# Designing a minibinder against a hemerythrin family protein

The target is a hemerythrin family protein from Dechloromonas agitata.

Target sequence: MRITWGPDLQLGHRVIDGQHEELINLLNELDGAVAGDGALLADVLRRLDAYVLFHFSTEESLMRSLHQPEWLAAHRDEHRHFIAQMAAVREQARSCPAETVARLAEYLTQWLREHILVSDRRLVLALNQHAAADRLASTR

Starting binder sequence: SRRERFERLRRQKLDLAEEAGARIERFLTRDGGSDDERRVVRDTVRQAAELIAEYVDLAAALA

A model of the two together, with the target as the first chain:
Amino acid sequence: MRITWGPDLQLGHRVIDGQHEELINLLNELDGAVAGDGALLADVLRRLDAYVLFHFSTEESLMRSLHQPEWLAAHRDEHRHFIAQMAAVREQARSCPAETVARLAEYLTQWLREHILVSDRRLVLALNQHAAADRLASTR
Amino acid sequence: SRRERFERLRRQKLDLAEEAGARIERFLTRDGGSDDERRVVRDTVRQAAELIAEYVDLAAALA
Repeated sequence: MRITWGPDLQLGHRVIDGQHEELINLLNELDGAVAGDGALLADVLRRLDAYVLFHFSTEESLMRSLHQPEWLAAHRDEHRHFIAQMAAVREQARSCPAETVARLAEYLTQWLREHILVSDRRLVLALNQHAAADRLASTR
Repeated sequence: SRRERFERLRRQKLDLAEEAGARIERFLTRDGGSDDERRVVRDTVRQAAELIAEYVDLAAALA
């Protein structure tokens, strides 16, 4: 399944939005690679896995400034669940038919879309509110 | 060896994460990103290296 990058996915944080756009580019490459040869599929999965780890680290680093450790732990649990599902997809890609891999890739795509629109939206709103409060404190 | 395989995987993931960080930093530089935003990206690359190491160690222990 292909995702079109557009305003409905833009949350209003320059770093996070840039990383989400790149993740969507990688997921669209994955969609195209499922019908291709196995070397292309393996390369896209490796790049996606590495970029996901980078992106989740970005979010967790930003969340530390909010000083809400229970929220950070819950957000990290969502991230670790996704990483475990990606490991399962990579293992199945070695041995399963292309149709099975395509269904798993679609599941990952839908999971990531929901994570962006729900969990990351809440995060960006909090980050923007925190930045606004810091600016007001500085001008006083 | 098994150790060599996992060390190559760790290196590959770190190289890709550093490339991703460089892409975002170039975007912020071109589009007038703040020094704070660029610092967060650099700190993220450092933290990503720690996360990649933990993930690769976990994968090695499960294999």

Every complex described here is modeled, and every binding outcome is a prediction rather than a measurement.

(1) Problem: Glu37, on the binder's second helix, forms a salt bridge with target Arg14. Is Glu37→Tyr positive, negative or null for affinity? Solution: Strongly negative, by prediction. The variant has no reliable modeled placement on the target, so the starting design remains the incumbent. Tyrosine is bulky and uncharged, and the lost attraction to Arg14 is the likely cause.

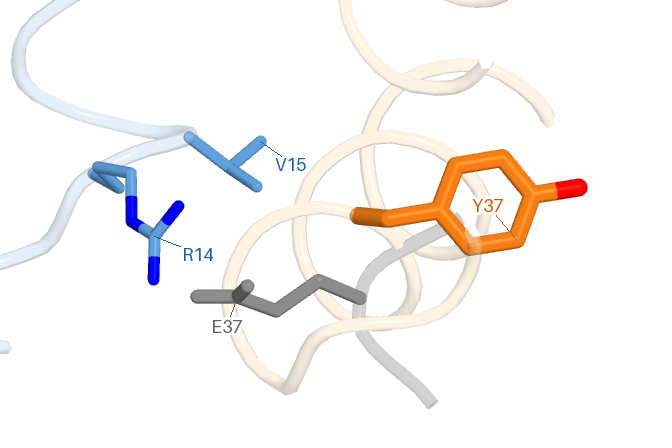
Glu37→Tyr is overlaid on the earlier pose near target Arg14 and Val15, with the old side chain gray, the new one orange and target residues blue. Throughout, dashed lines are the polar contacts of just the one model drawn; the text follows the consensus of the predictions, so the two can differ.

(2) Problem: On the binder's first helix, Ala17 touches target Phe54 and Ile24 lies against target Gly18 and Gln19. On the second, Val41 meets target Val15. Are Ala17→Asp, Ile24→Glu and Val41→Ala together likely to harm binding? Solution: Yes, severe harm is predicted, and they are dropped. No dependable complex emerges. Two charges enter packed positions while a third side chain shrinks, and any of these could be responsible.

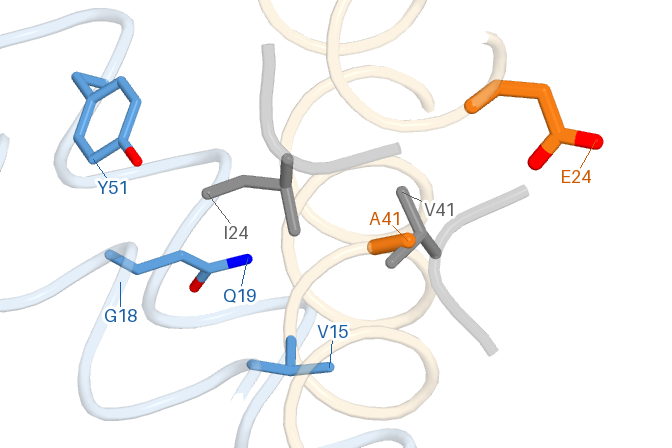
Ile24→Glu and Val41→Ala are overlaid on the earlier pose near target Val15, Gly18, Gln19 and Tyr51.

(3) Problem: Binder Ala17 rests against the ring of target Phe54. Is Ala17→Glu alone worth pursuing? Solution: No, it is predicted to bind far worse, with no clear docking position. A larger, charged side chain probably crowds the ring and sheds water without gaining a polar partner.

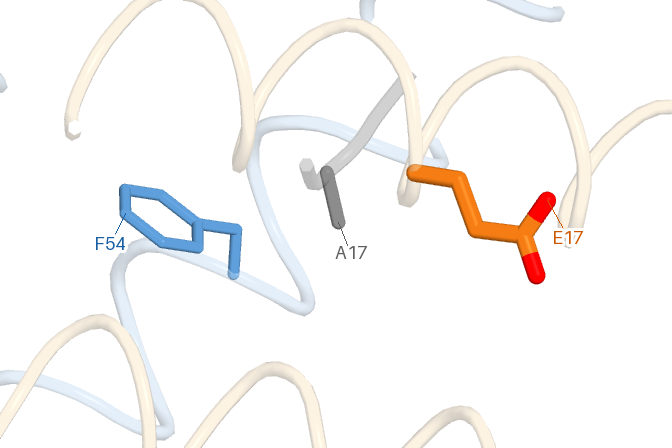
Ala17→Glu is overlaid on the earlier pose beside target Phe54.

(4) Problem: Binder Lys13, on the first helix, pairs with target Asp49 and touches Ala50. Binder Glu37 pairs with target Arg14, and binder Tyr55, on the second helix, covers target Leu53 and Ile83. Does binding survive Lys13→Arg, Glu37→Lys and Tyr55→Gln intact? Solution: No, predicted binding weakens sharply, and the placement becomes uncertain. Charge reversal beside Arg14 and loss of the aromatic ring are both plausible causes, but this trial cannot separate the substitutions.

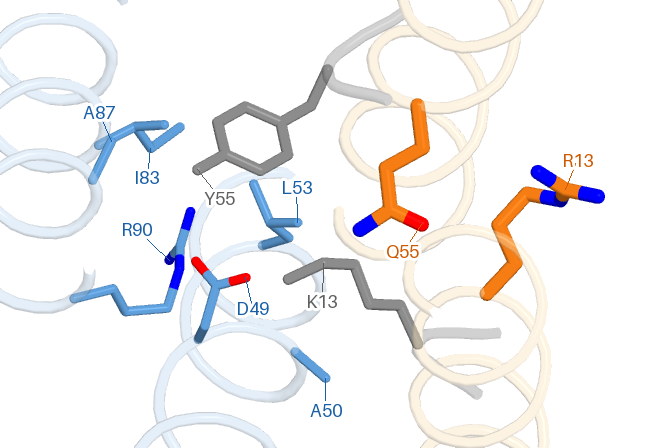
Tyr55→Gln and Lys13→Arg are overlaid on the earlier pose near target Asp49, Ala50, Leu53 and Ile83.

(5) Problem: Binder Gln12, on the first helix, touches target Arg46. On the second, Val45 grazes target Phe54, and Gln47 hydrogen bonds to target Ser61 and Arg64. Would Gln12→Asn, Val45→Ala and Gln47→Leu give a better binder than the incumbent? Solution: No, a much worse one is predicted, with no trustworthy contacts to inspect. Leucine cannot make glutamine's side-chain hydrogen bonds, and the two shortened residues may also lose packing.

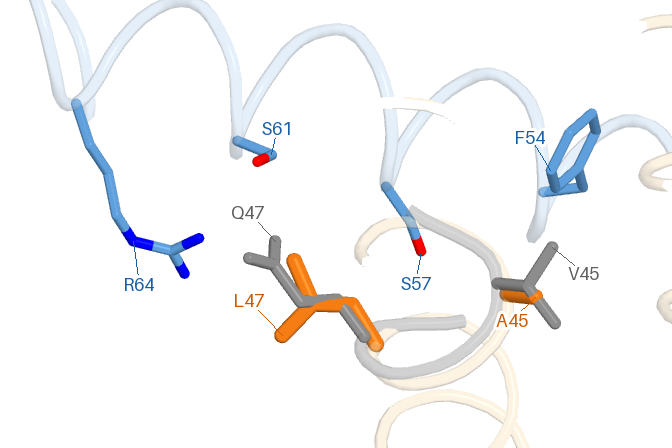
Gln47→Leu and Val45→Ala appear with target Phe54, Ser57, Ser61 and Arg64.

(6) Problem: Along the binder's second helix, Gln47 bonds to target Ser61 and Arg64, Leu51 sits against target Leu53 and Ser57, and Ala60 has no consistent partner. How do Gln47→Glu, Leu51→Arg and Ala60→Glu rate for affinity? Solution: Very negative, by prediction, and the starting design still stands. The complex is too uncertain to interpret. Placing a charge against nonpolar Leu53 is one suspect, though either new glutamate could contribute.

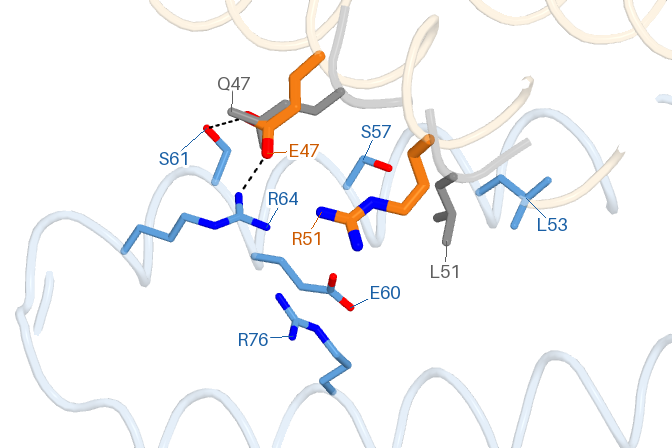
Leu51→Arg and Gln47→Glu appear with target Leu53, Ser57, Glu60, Ser61 and Arg64.

(7) Problem: Binder Ala20, on the first helix, touches target Tyr51 and Phe54. Is Ala20→Tyr likely to harm binding? Solution: No, it is predicted to help, and the variant becomes the incumbent. Tyr20 keeps both aromatic neighbors, reaches target Ala50 and hydrogen bonds to the backbone of target Arg47. Alanine apparently leaves room that a ring can fill, with a partner for the hydroxyl at the far end.

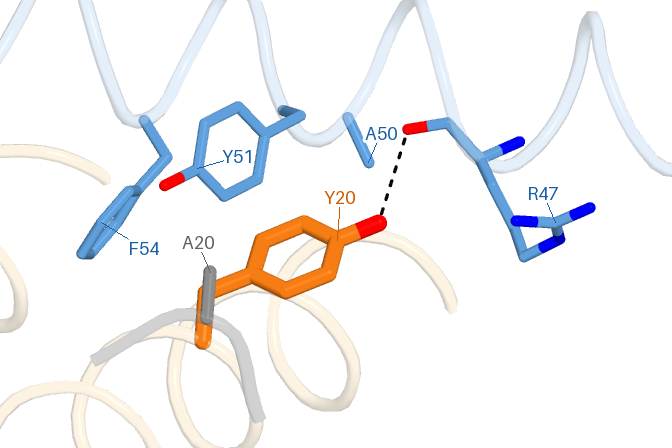
Ala20→Tyr appears with target Arg47, Ala50, Tyr51 and Phe54.

(8) Problem: In the new incumbent, Leu58 on the second helix rests on target Ile83 and Ala84. Is Leu58→Glu worth pursuing? Solution: No, computed binding is far worse, and the binder finds no convincing position. Those nonpolar side chains offer a carboxylate nothing to replace its surrounding water, which probably explains the loss.

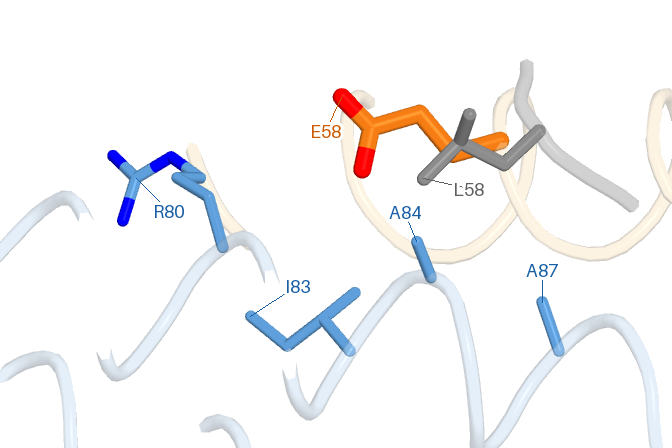
Leu58→Glu is overlaid on the earlier pose near target Arg80, Ile83, Ala84 and Ala87.

(9) Problem: Binder Leu28, on the first helix, brushes target Arg14. On the second, Leu51 now touches target Phe56, and Leu62 meets target Ala87 and Ala88. Does binding survive Leu28→Ile, Leu51→Met and Leu62→Thr intact? Solution: No, it is expected to weaken greatly, and no reliable arrangement is found. Isoleucine and threonine branch close to the backbone and suit helices less well than leucine, while methionine is more flexible. Any of these differences might matter.

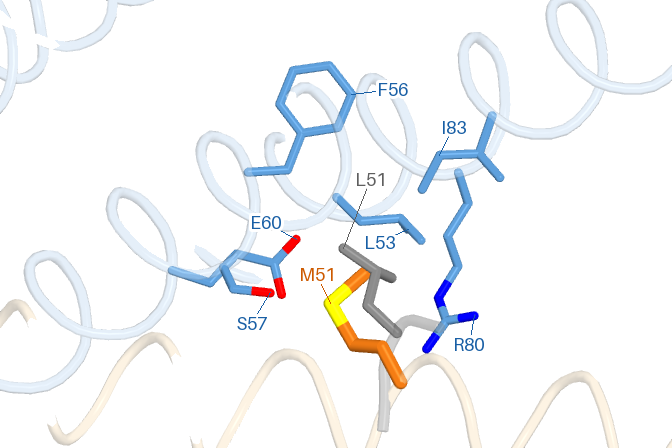
Leu51→Met appears with target Leu53, Phe56, Ser57, Glu60 and Ile83.

(10) Problem: Binder Tyr55 hydrogen bonds to target Asp49 and nestles among that residue, Leu53, Ile83, Met86 and Ala87. Would Tyr55→Glu give a better binder? Solution: No, the prediction is a far worse one. Glu55 gains a salt bridge with target Arg90 but keeps only Ile83 of its former neighbors. Elsewhere, binder Lys13 and Thr44 lose hydrogen bonds to the target's Arg46 backbone and Thr58, respectively, and binder Leu62 leaves target Ala87. A charge pair seems a poor trade for a well-seated ring.

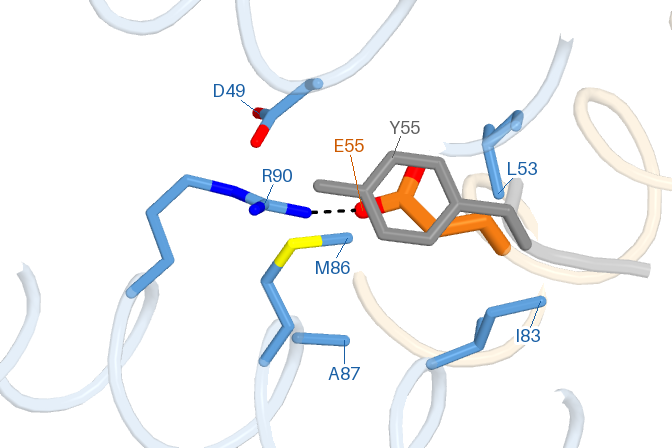
Tyr55→Glu appears with target Asp49, Leu53, Ile83, Met86, Ala87 and Arg90.

(11) Problem: Binder Ile24 touches target Gln19 and Phe54, binder Gln47 hydrogen bonds to target Arg64, and binder Leu51 meets target Phe56. Are Ile24→Trp, Gln47→Arg and Leu51→Tyr together positive, negative or null? Solution: Positive, by prediction, and all three join Tyr20 in the incumbent. Trp24 spreads over target Val15, Gly18, Gln19 and Phe54 and hydrogen bonds to target Tyr51. The binder's own Tyr51 lies against target Leu53, Phe56 and Ile83 and bonds to Glu60. Binder Arg47 leans on target Arg64 despite their like charges. Binder Asp43 and the Ala48 backbone gain hydrogen bonds to target Ser61 and Ser57, respectively, while binder Ile52 leaves target Leu53. Larger rings with polar anchors plausibly help, but no single substitution can take the credit.

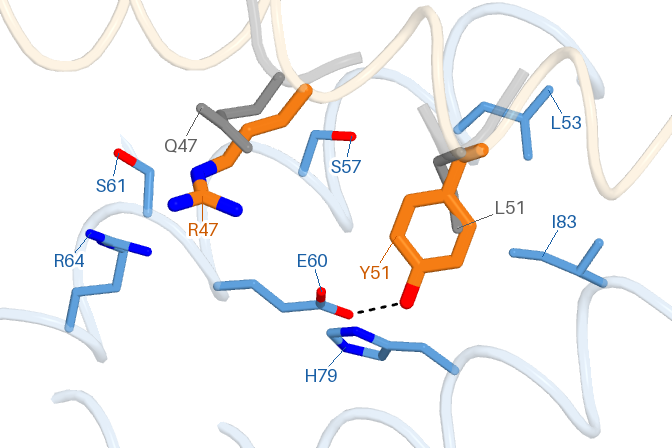
Leu51→Tyr and Gln47→Arg appear with target Leu53, Ser57, Glu60, Ser61, Arg64 and Ile83.

(12) Problem: Binder Glu54, on the second helix, forms a salt bridge with target Arg80. Is Glu54→Lys likely to be harmful? Solution: Yes, very harmful to predicted binding. Lys54 finds no lasting partner, and binder Lys13, Asp43 and Ala48 lose their hydrogen bonds to the target, although binder Leu58 gains contact with target Ile83. Turning attraction into repulsion probably shifts the binder enough to disturb distant contacts.

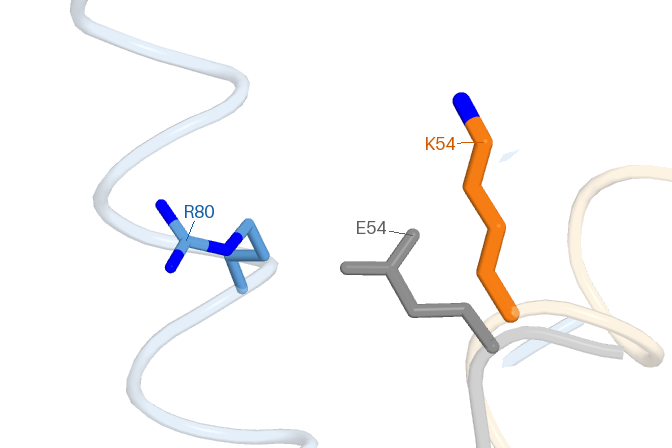
Glu54→Lys appears with target Arg80.

(13) Problem: Binder Arg47 lies against target Arg64, another positive side chain. Is Arg47→Ile worth pursuing? Solution: No, it is predicted to bind worse, so arginine stays. Ile47 touches target Ser57, Ser61 and Arg64, but binder Asp43 loses its bond to Ser61. This polar patch may suit a long, flexible side chain better than a branched, nonpolar one, even at the price of some repulsion.

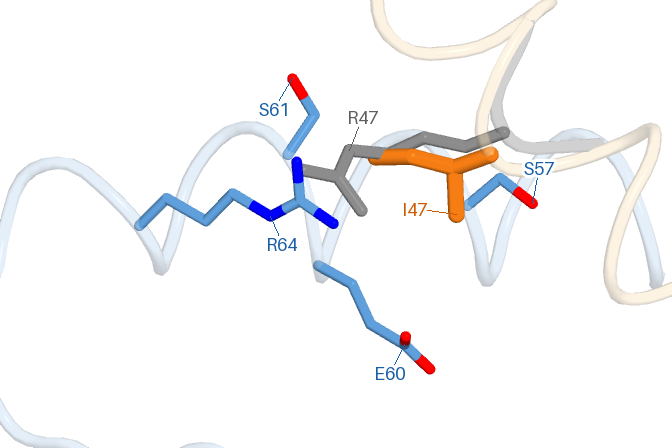
Arg47→Ile appears with target Ser57, Glu60, Ser61 and Arg64.

(14) Problem: Binder Phe6, early in the first helix, lightly touches target Glu91. Does binding survive Phe6→Leu intact? Solution: No, modeled binding falls steeply. Leu6 makes no persistent contact, and neighboring binder Arg5 loses its salt bridge with target Glu91 and its contact with target Arg94. The ring may help position this end of the helix, since its own faint contact does not explain so large a loss.

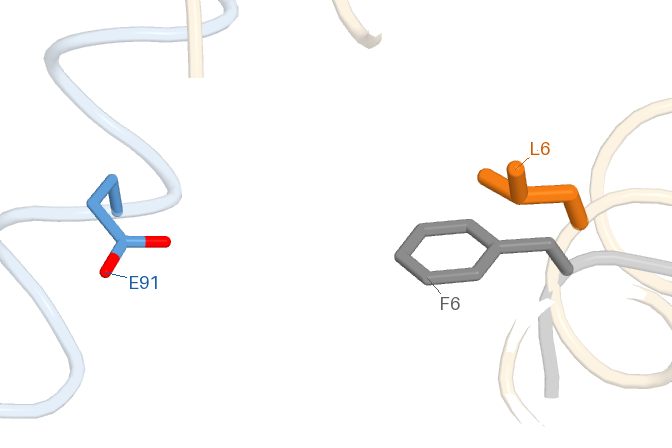
Phe6→Leu appears with target Glu91.

(15) Problem: Binder Tyr55 still bonds to target Asp49 amid Leu53, Ile83, Met86 and Ala87. Would Tyr55→Trp improve on the incumbent? Solution: No, a far worse binder is expected. Trp55 touches target Leu53, Ile83, Ala87 and Arg90 but loses Asp49 and Met86. Binder Arg5 also parts from target Glu91 and Arg94, and binder Lys13 loses its bond to target Arg46. The site appears to need tyrosine's particular shape and hydroxyl.

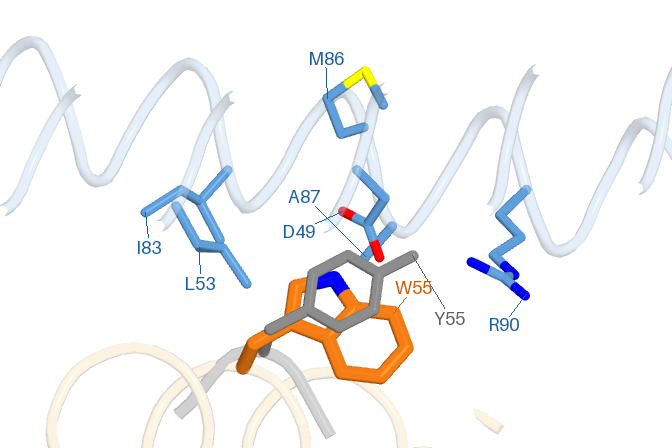
Tyr55→Trp appears with target Asp49, Leu53, Ile83, Met86, Ala87 and Arg90.

(16) Problem: Binder Lys13 now hydrogen bonds to the backbone of target Arg46, touches Asp49 and Ala50, and sits near the target's positive Arg90. How does Lys13→Leu rate for affinity? Solution: Positive, by prediction, and it enters the incumbent. Leu13 settles against target Arg46 and Ala50, and binder Ile52 regains target Leu53. Nonpolar packing and relief of repulsion from Arg90 probably outweigh the lost hydrogen bond.

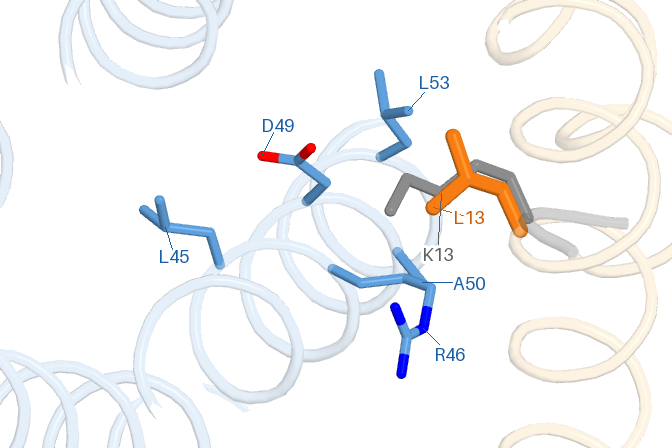
Lys13→Leu appears with target Leu45, Arg46, Asp49, Ala50 and Leu53.

(17) Problem: Binder Phe6 now rests against target Glu91. Is Phe6→Tyr likely to be harmful? Solution: No, it is predicted to be about neutral, and the incumbent keeps phenylalanine. Tyr6 retains the packing and adds a hydrogen bond to Glu91, while binder Arg5 loses its salt bridge to the same residue. One polar interaction seems simply to replace another.

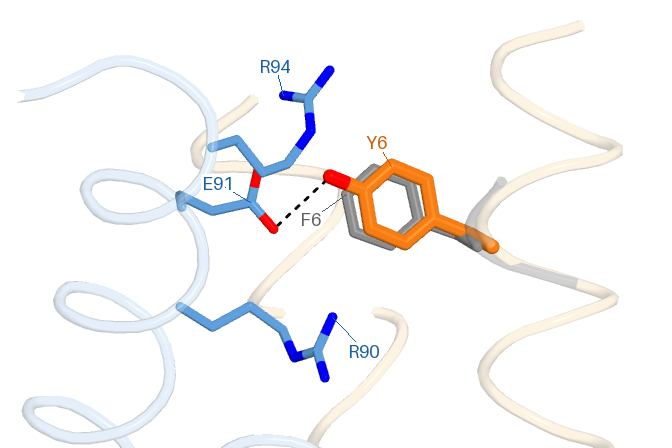
Phe6→Tyr appears with target Arg90, Glu91 and Arg94.

The best design carries Lys13→Leu, Ala20→Tyr, Ile24→Trp, Gln47→Arg and Leu51→Tyr. It is predicted to bind far better than the starting design, and its interface is modeled with confidence.

Final binder sequence: SRRERFERLRRQLLDLAEEYGARWERFLTRDGGSDDERRVVRDTVRRAAEYIAEYVDLAAALA

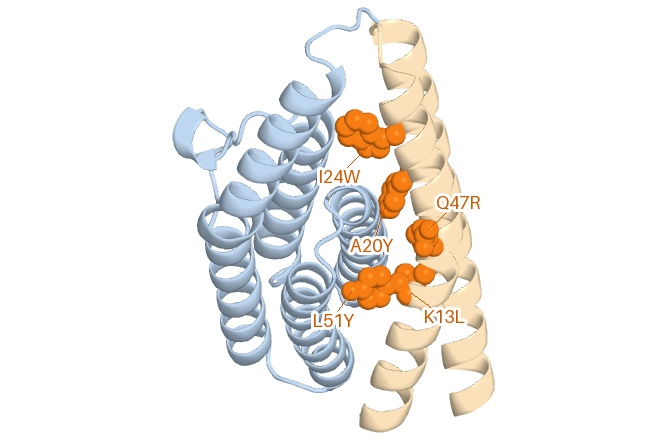
The final complex shows the target in pale blue and the binder in pale orange, with side chains that differ from the start as orange spheres.

On the binder's first helix, the predictions favor nonpolar Leu13 and Leu16 beside target Ala50, with Tyr20 and Trp24 covering target Phe54. On the second, they favor Tyr51 and Tyr55 over target Leu53 and Ile83, and Leu58 against target Ile83 and Ala84. Each of these binder rings combines packing with a hydrogen bond, although Trp24 and Tyr51 are supported only as part of a combined substitution.

Around this core, the predictions favor acidic residues at binder positions 37 and 54, facing target Arg14 and Arg80. They also favor a small residue at binder position 17, phenylalanine or tyrosine at 6, and arginine over isoleucine at 47. They argue against putting acids at the packed positions 17, 55 and 58, giving up either of those two salt bridges, or enlarging Tyr55 to tryptophan.